The target is a type II toxin-antitoxin system HicA family toxin from Methylobacteriaceae.

Target sequence: MRPLPPLEALAHASRLLEAQGFHETARNDRGDSRYLARGEGPERLRLSNHARTPKQRRIHPEVMASLVIRAPKTEAQVAALVAAVLRDYAGGLARRG

Starting minibinder: SVSRAQLATPVTAFRIIQDVLERENVVTPRQREIIREYERARRAGDDERVAALVREMERTVLNSQ

Predicted complex (target, then binder):
């Protein structure tokens, strides 16, 4: 059981989310933030190795949940983080509806 | 709109974690006890207990250093 570096952990998180019906819609220029959607709506789930600033949170309300991984994580730790971010995402969708 | 049942059920959360733990052969004795209690709560239809066990499983993984 080997910890994955942050970017590899985020790639693993993306694969787990794709199994739940998400698809990547965008990345930032550096490639260290990814944005995923499920279905055709504007809502997004963010994966990144850094937190958003308060300003970025205000100007991008379509991001319902954000998973930030800054330290190495095992695949099991990534799985638990994905479970938690899905809960946050569902909560965000419920507030919009 | 996307239904709550399609995105974040306790069953989905538990399956995601359990599948990784079993594939990596890293299930601890406490996690094995949680799995047994989860299966029992699922059979009993005890949804609140199921949700609590999902959160406890998450904690065992995230709090192990």
């Amino acid at each position: 059981m080997r910890p994955l570096p942050p970017l590899e952990a985020l790639a693993h998180a993306s694969r787990l989310l794709e199994a739940q019906g998400f698809h990547e819609t965008a990345r930032n220029d550096r490639g260290d933030s990814r944005y995923l959607a499920r279905g055709e709506g504007p809502e997004r789930l963010r994966l990144s190795n850094h937190a958003r600033t308060p300003k970025q949170r205000r100007i991008h309300p379509e991001v319902m949940a954000s998973l930030v991984i800054r330290a190495p994580k095992t695949e099991a730790q990534v799985a638990a983080l994905v479970a938690a971010v899905l809960r946050d995402y569902a909560g965000g969708l419920a507030r919009r509806g | 709109s996307v239904s709550r049942a399609q995105l974040a059920t306790p069953v989905t959360a538990f399956r995601i974690i359990q599948d990784v733990l079993e594939r990596e052969n890293v299930v601890t004795p406490r996690q094995r006890e949680i799995i047994r209690e989860y299966e029992r709560a699922r059979r009993a239809g005890d949804d609140e207990r199921v949700a609590a066990l999902v959160r406890e499983m998450e904690r065992t993984v995230l709090n192990s250093q």

Every structure and outcome here is a computed prediction, not a laboratory measurement.

## Step 1: Position 58

The first mutation is E to D at position 58, in the binder's fourth helix, where glutamate rests against target A80 and forms a salt bridge with target R87. If you make this mutation, predicted binding drops sharply. The variant cannot be placed reliably on the target, so its contacts are unknown. Aspartate keeps the charge but is one carbon shorter, and may not reach R87. The starting design remains the reference, the best design so far.

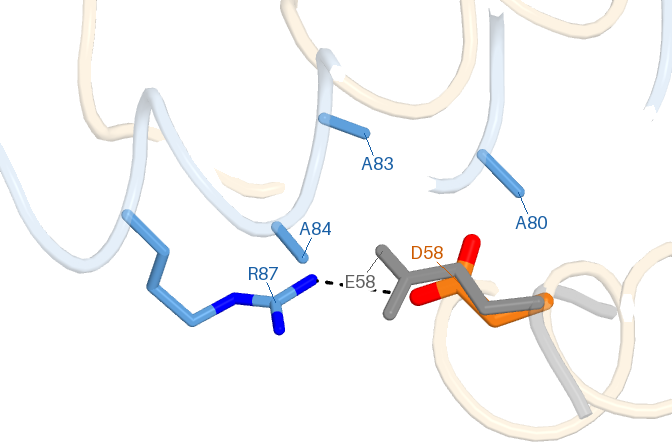
E to D at position 58, with the old side chain in gray, the new one in orange, and target A80, A83, A84 and R87 in blue. These views use one predicted model apiece and draw its polar contacts as dashes; the text goes by what most predictions agree on, which may be fewer bonds.

## Step 2: Position 12

Next comes T to I at position 12, in the second helix, where threonine only grazes target Q20. This variant is predicted to bind more tightly. Isoleucine settles against Q20, and binder A13 now meets target A83. The larger, nonpolar side chain probably fills this space better. The variant becomes the reference.

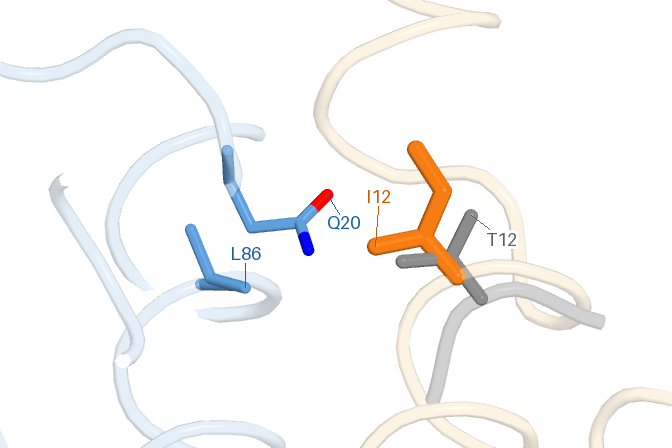
T to I at position 12, with target Q20 and L86.

## Step 3: Position 58 again

E to D at position 58 is now made in the new reference, where glutamate touches target A83 and still pairs with target R87. The mutation makes predicted binding much weaker, again with no dependable bound structure. The repeat suggests that length matters here, and E58 stays.

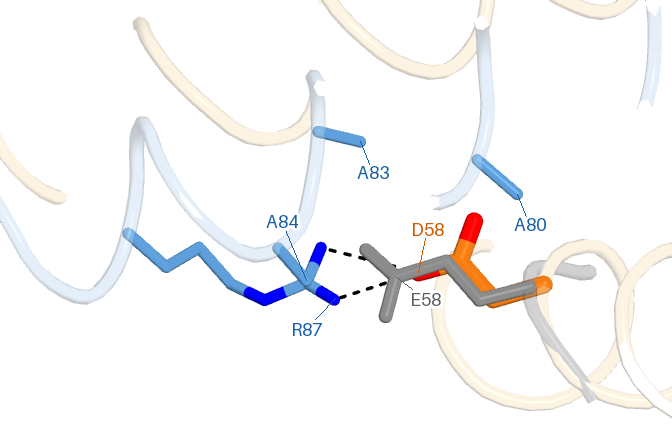
E to D at position 58, with target A80, A83, A84 and R87.

## Step 4: Position 25

N to G at position 25 removes a loop side chain that has no consistent contact with the target. If you make it, predicted binding stays about level. Glycine makes no lasting contact either, which probably explains the tolerance. The reference keeps N25.

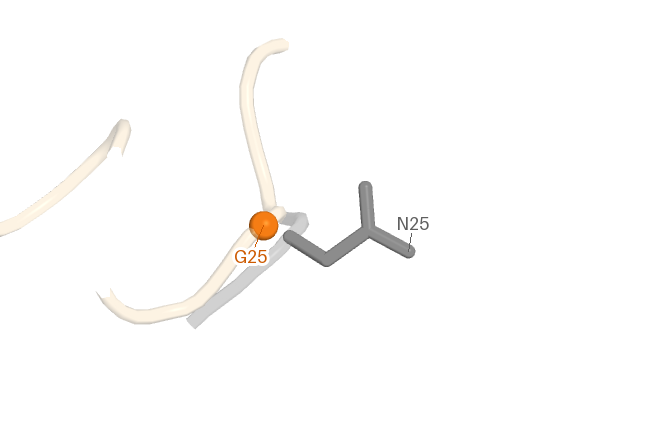
N to G at position 25, with no target residue near enough to draw.

## Step 5: Position 21

L to Y at position 21 replaces a second-helix leucine that just brushes target A76. The result is expected to bind far more loosely, and it has no reliable placement. Losing so light a contact hardly explains this; the bulkier tyrosine may instead disturb the binder's own packing. L21 stays.

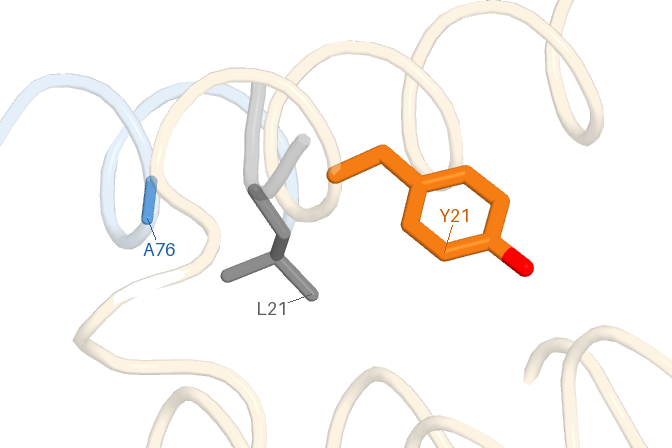
L to Y at position 21, with target A76.

## Step 6: Position 4

R to D at position 4 reverses a charge in the first helix, where arginine lies against target L93. The mutation makes predicted binding much stronger. Aspartate keeps that contact and adds a salt bridge to target R38, plausibly turning repulsion into attraction.

Nearby, binder V2 gains a backbone hydrogen bond to target R38, while binder L7 and A8 pick up target L86 and R87, respectively. Binder R55 no longer sits close to the like-charged target R87, although the packing gained in step 2 is lost. This variant, with D4 and I12, becomes the reference.

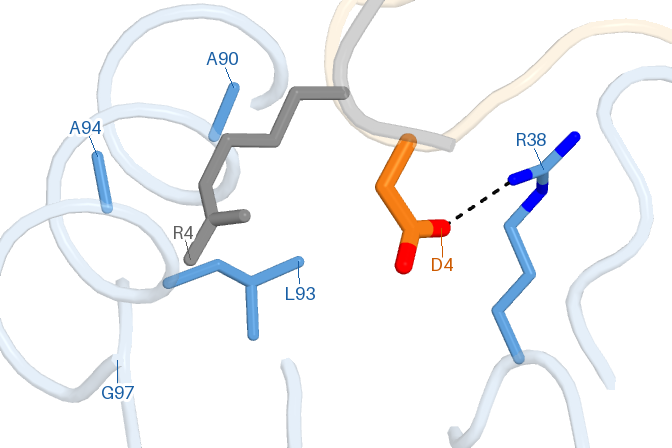
R to D at position 4, with target R38, A90, L93, A94 and G97.

## Step 7: Position 4 again

D to E at position 4 lengthens the side chain that pairs with target R38 and touches target L93. If you add this one carbon, predicted binding falls steeply. Glutamate keeps the L93 contact but loses the salt bridge, and binder R55 returns beside target R87. Negative charge apparently helps only with the right geometry. D4 stays.

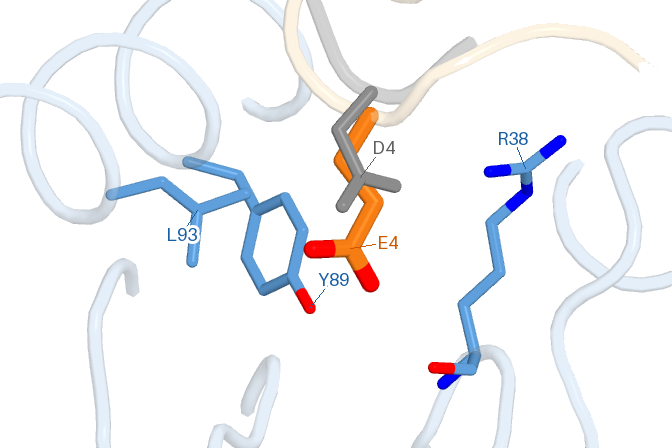
D to E at position 4, with target R38, Y89 and L93.

## Step 8: Position 20

V to K at position 20 replaces a second-helix valine nestled among target E75, A76 and A79. The variant is modelled as binding far more loosely. Lysine forms a hydrogen bond to target H12 and a salt bridge to E75, and still touches A79, but it leaves A76. Binder L7 and A8 also lose target L86 and R87. The new polar bonds probably cannot repay the loss of a compact hydrophobic fit, and V20 is kept.

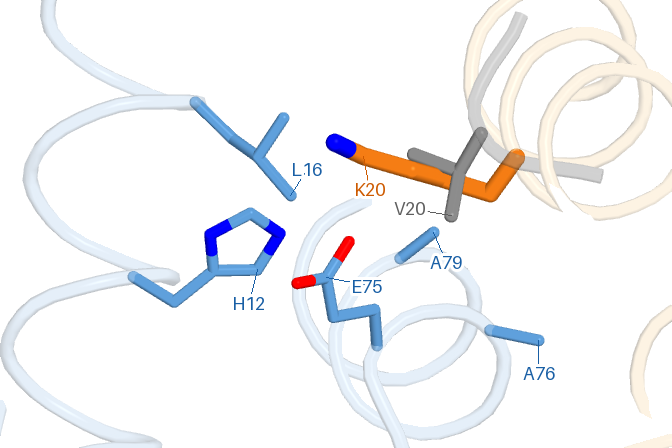
V to K at position 20, with target H12, L16, E75, A76 and A79.

## Step 9: Position 61

V to W at position 61 changes a fourth-helix valine that sits against target A76, Q77 and A80. It makes computed binding much weaker, and no trustworthy arrangement of the complex emerges. Tryptophan is probably too large where the two helices approach closely. V61 stays.

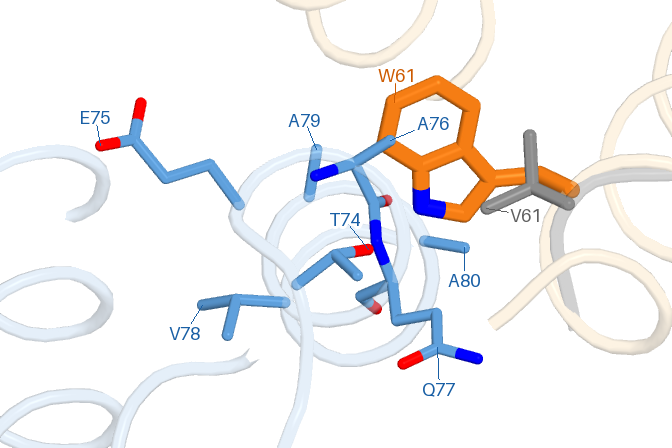
V to W at position 61, with the variant laid onto the earlier design's pose beside target residues T74 through A80.

## Step 10: Position 24

E to R at position 24 changes a second-helix glutamate that touches target M1 and lies near the negative target E75. If you reverse this charge, predicted binding goes up. Arginine keeps the M1 contact, lies along E75 and forms a salt bridge with it. As in step 6, the likely gain comes from replacing like charges with opposite ones. R24 joins D4 and I12 in the reference.

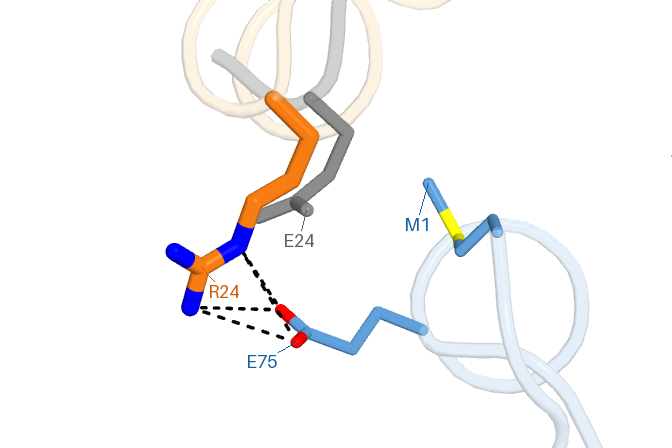
E to R at position 24, with target M1 and E75.

## Step 11: Back to position 4

D to R at position 4 puts the starting residue in place of the aspartate that contacts target R38 and L93. This version is predicted to bind much more loosely. Arginine touches L93, but the salt bridge goes, as do the contacts of binder L7 and A8 with target L86 and R87. This largely mirrors step 6 and supports a charge conflict with R38. D4 remains.

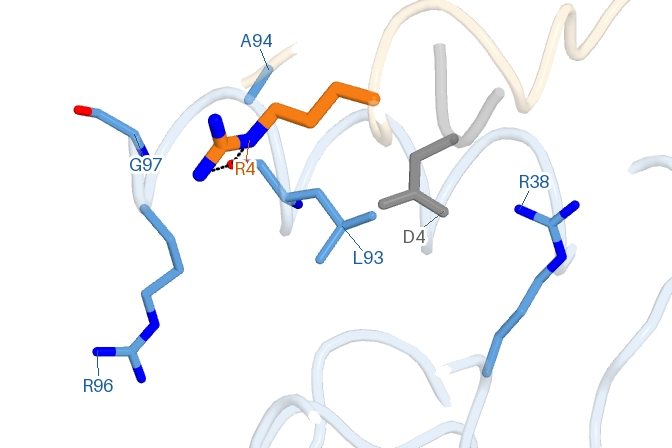
D to R at position 4, with target R38, L93, A94, R96 and G97.

## Step 12: Position 26

V to E at position 26 alters a loop residue that leans on target M1. It makes little difference to predicted binding. Glutamate keeps the contact and adds a hydrogen bond to the M1 backbone, while binder V20 gains target L16. The new bond may merely replace one to water. The mutation is not carried forward.

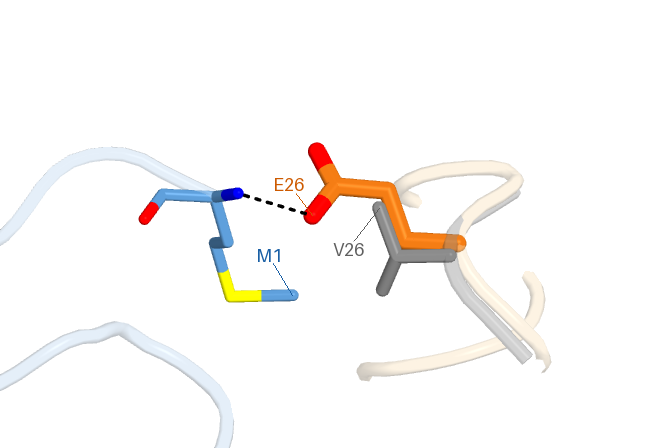
V to E at position 26, with target M1.

## Step 13: Position 10

P to N at position 10 replaces a second-helix proline with no persistent target contact. If you make this swap, predicted binding holds roughly steady. Asparagine also stays clear of the target, but binder T9, I12 and A13 gain target L86, Q20 and A83, respectively. Meanwhile, binder V2 and D4 lose their contacts, including the salt bridge to target R38. These shifts may offset each other. P10 stays.

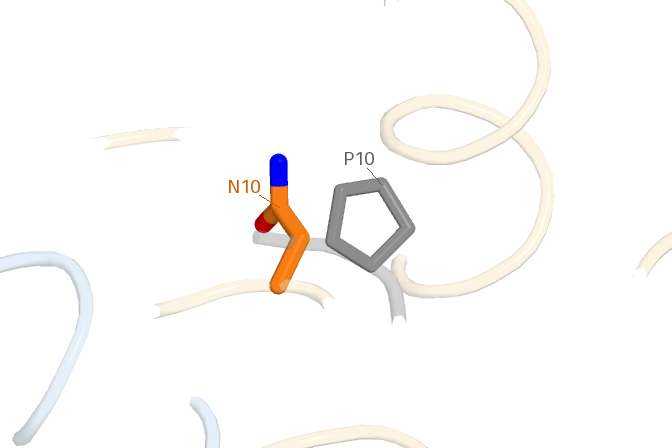
P to N at position 10, with no target residue near enough to draw.

## Step 14: Position 12 again

I to K at position 12 changes an isoleucine that now only skims target Q20. The variant is expected to bind far more loosely. Lysine both touches Q20 and hydrogen-bonds to it, so the contacts do not explain the loss. Since isoleucine also outperforms threonine, this position may prefer a nonpolar side chain. I12 is kept.

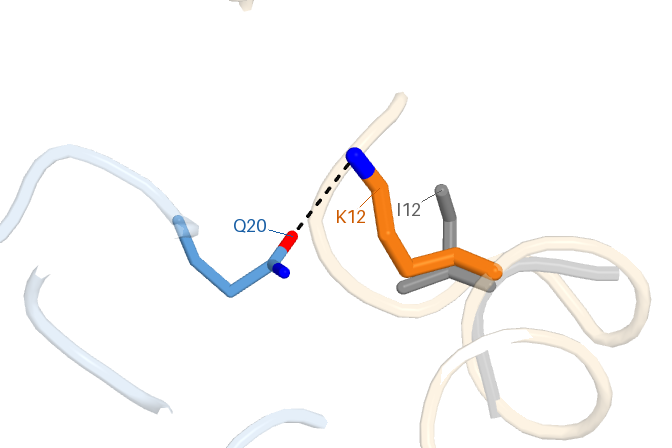
I to K at position 12, with target Q20.

## Step 15: Position 31

Q to M at position 31 falls in the third helix, where glutamine has no regular target contact. It leaves predicted binding about the same. Binder I17 gains target A83 and binder R55 approaches target R87, but methionine itself stays off the interface, probably explaining the small effect. Q31 stays.

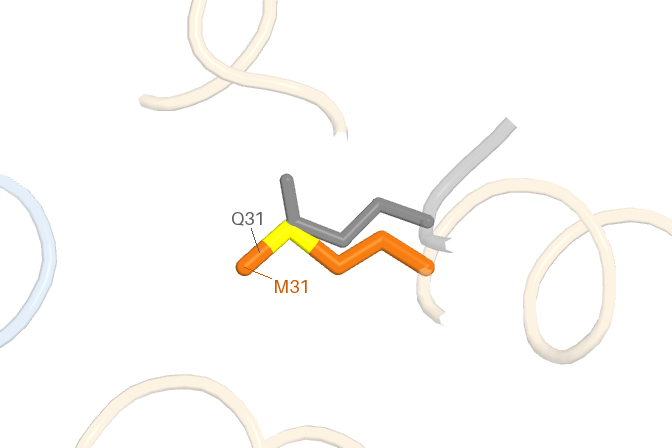
Q to M at position 31, with no target residue near enough to draw.

## Step 16: Position 3

S to Y at position 3 replaces a loop serine that lightly touches target R38. If you make this mutation, predicted binding goes down sharply. Tyrosine finds no stable partner, binder V2 loses its hydrogen bond to R38, and binder L7 and A8 lose target L86 and R87. The fourth helix gains some contacts, but the bulky ring may unseat the binder's N-terminal end. S3 remains.

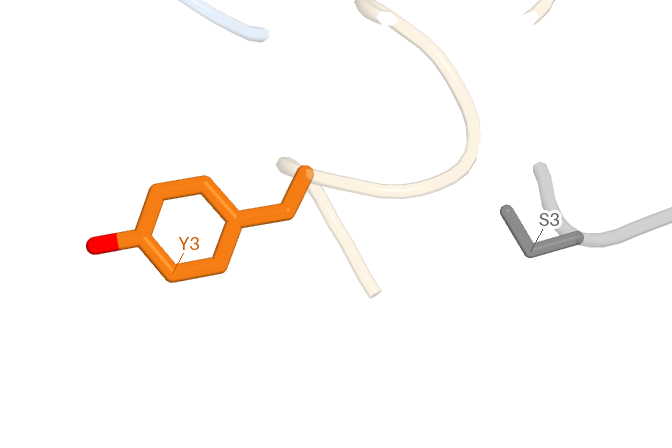
S to Y at position 3, with the old binder laid onto the new pose and no target residue near enough to draw.

## The best design

The best design is the reference from step 10, combining R to D at position 4, T to I at position 12 and E to R at position 24. It is predicted to bind far better than the start, with a confidently modelled interface.

Final sequence: SVSDAQLATPVIAFRIIQDVLERRNVVTPRQREIIREYERARRAGDDERVAALVREMERTVLNSQ

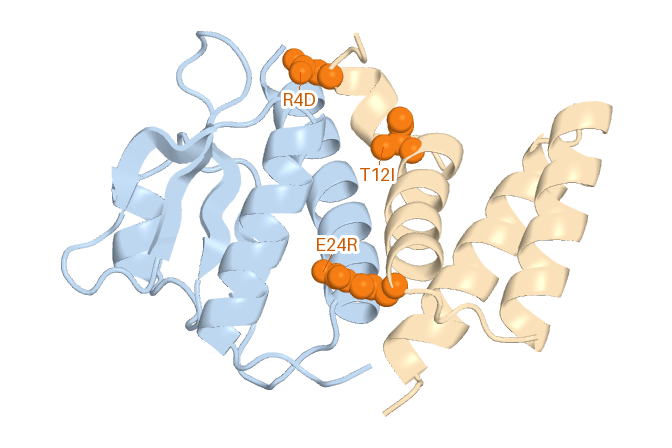
The final complex, with the target in pale blue, the binder in pale orange and the side chains that differ from the start as orange spheres.

## What this target wants

The predictions favor aliphatic side chains against the target's alanine-rich helix: binder I16, I17, V20, V61 and L62 cover the surface around target A76, A79 and A80. Binder L7 fills a second patch formed by target F22, R38, L86 and Y89, and position 12 does best with nonpolar isoleucine.

Around this packing, they favor complementary charges of suitable length: binder D4 for target R38, binder R24 for target E75, and binder E58 for target R87.

They argue against like charges facing target R38 or E75, and against exchanging aspartate and glutamate at binder positions 4 and 58. They also disfavor lysine at 12 or 20, even when it adds polar bonds, and bulky aromatic rings at 3, 21 or 61.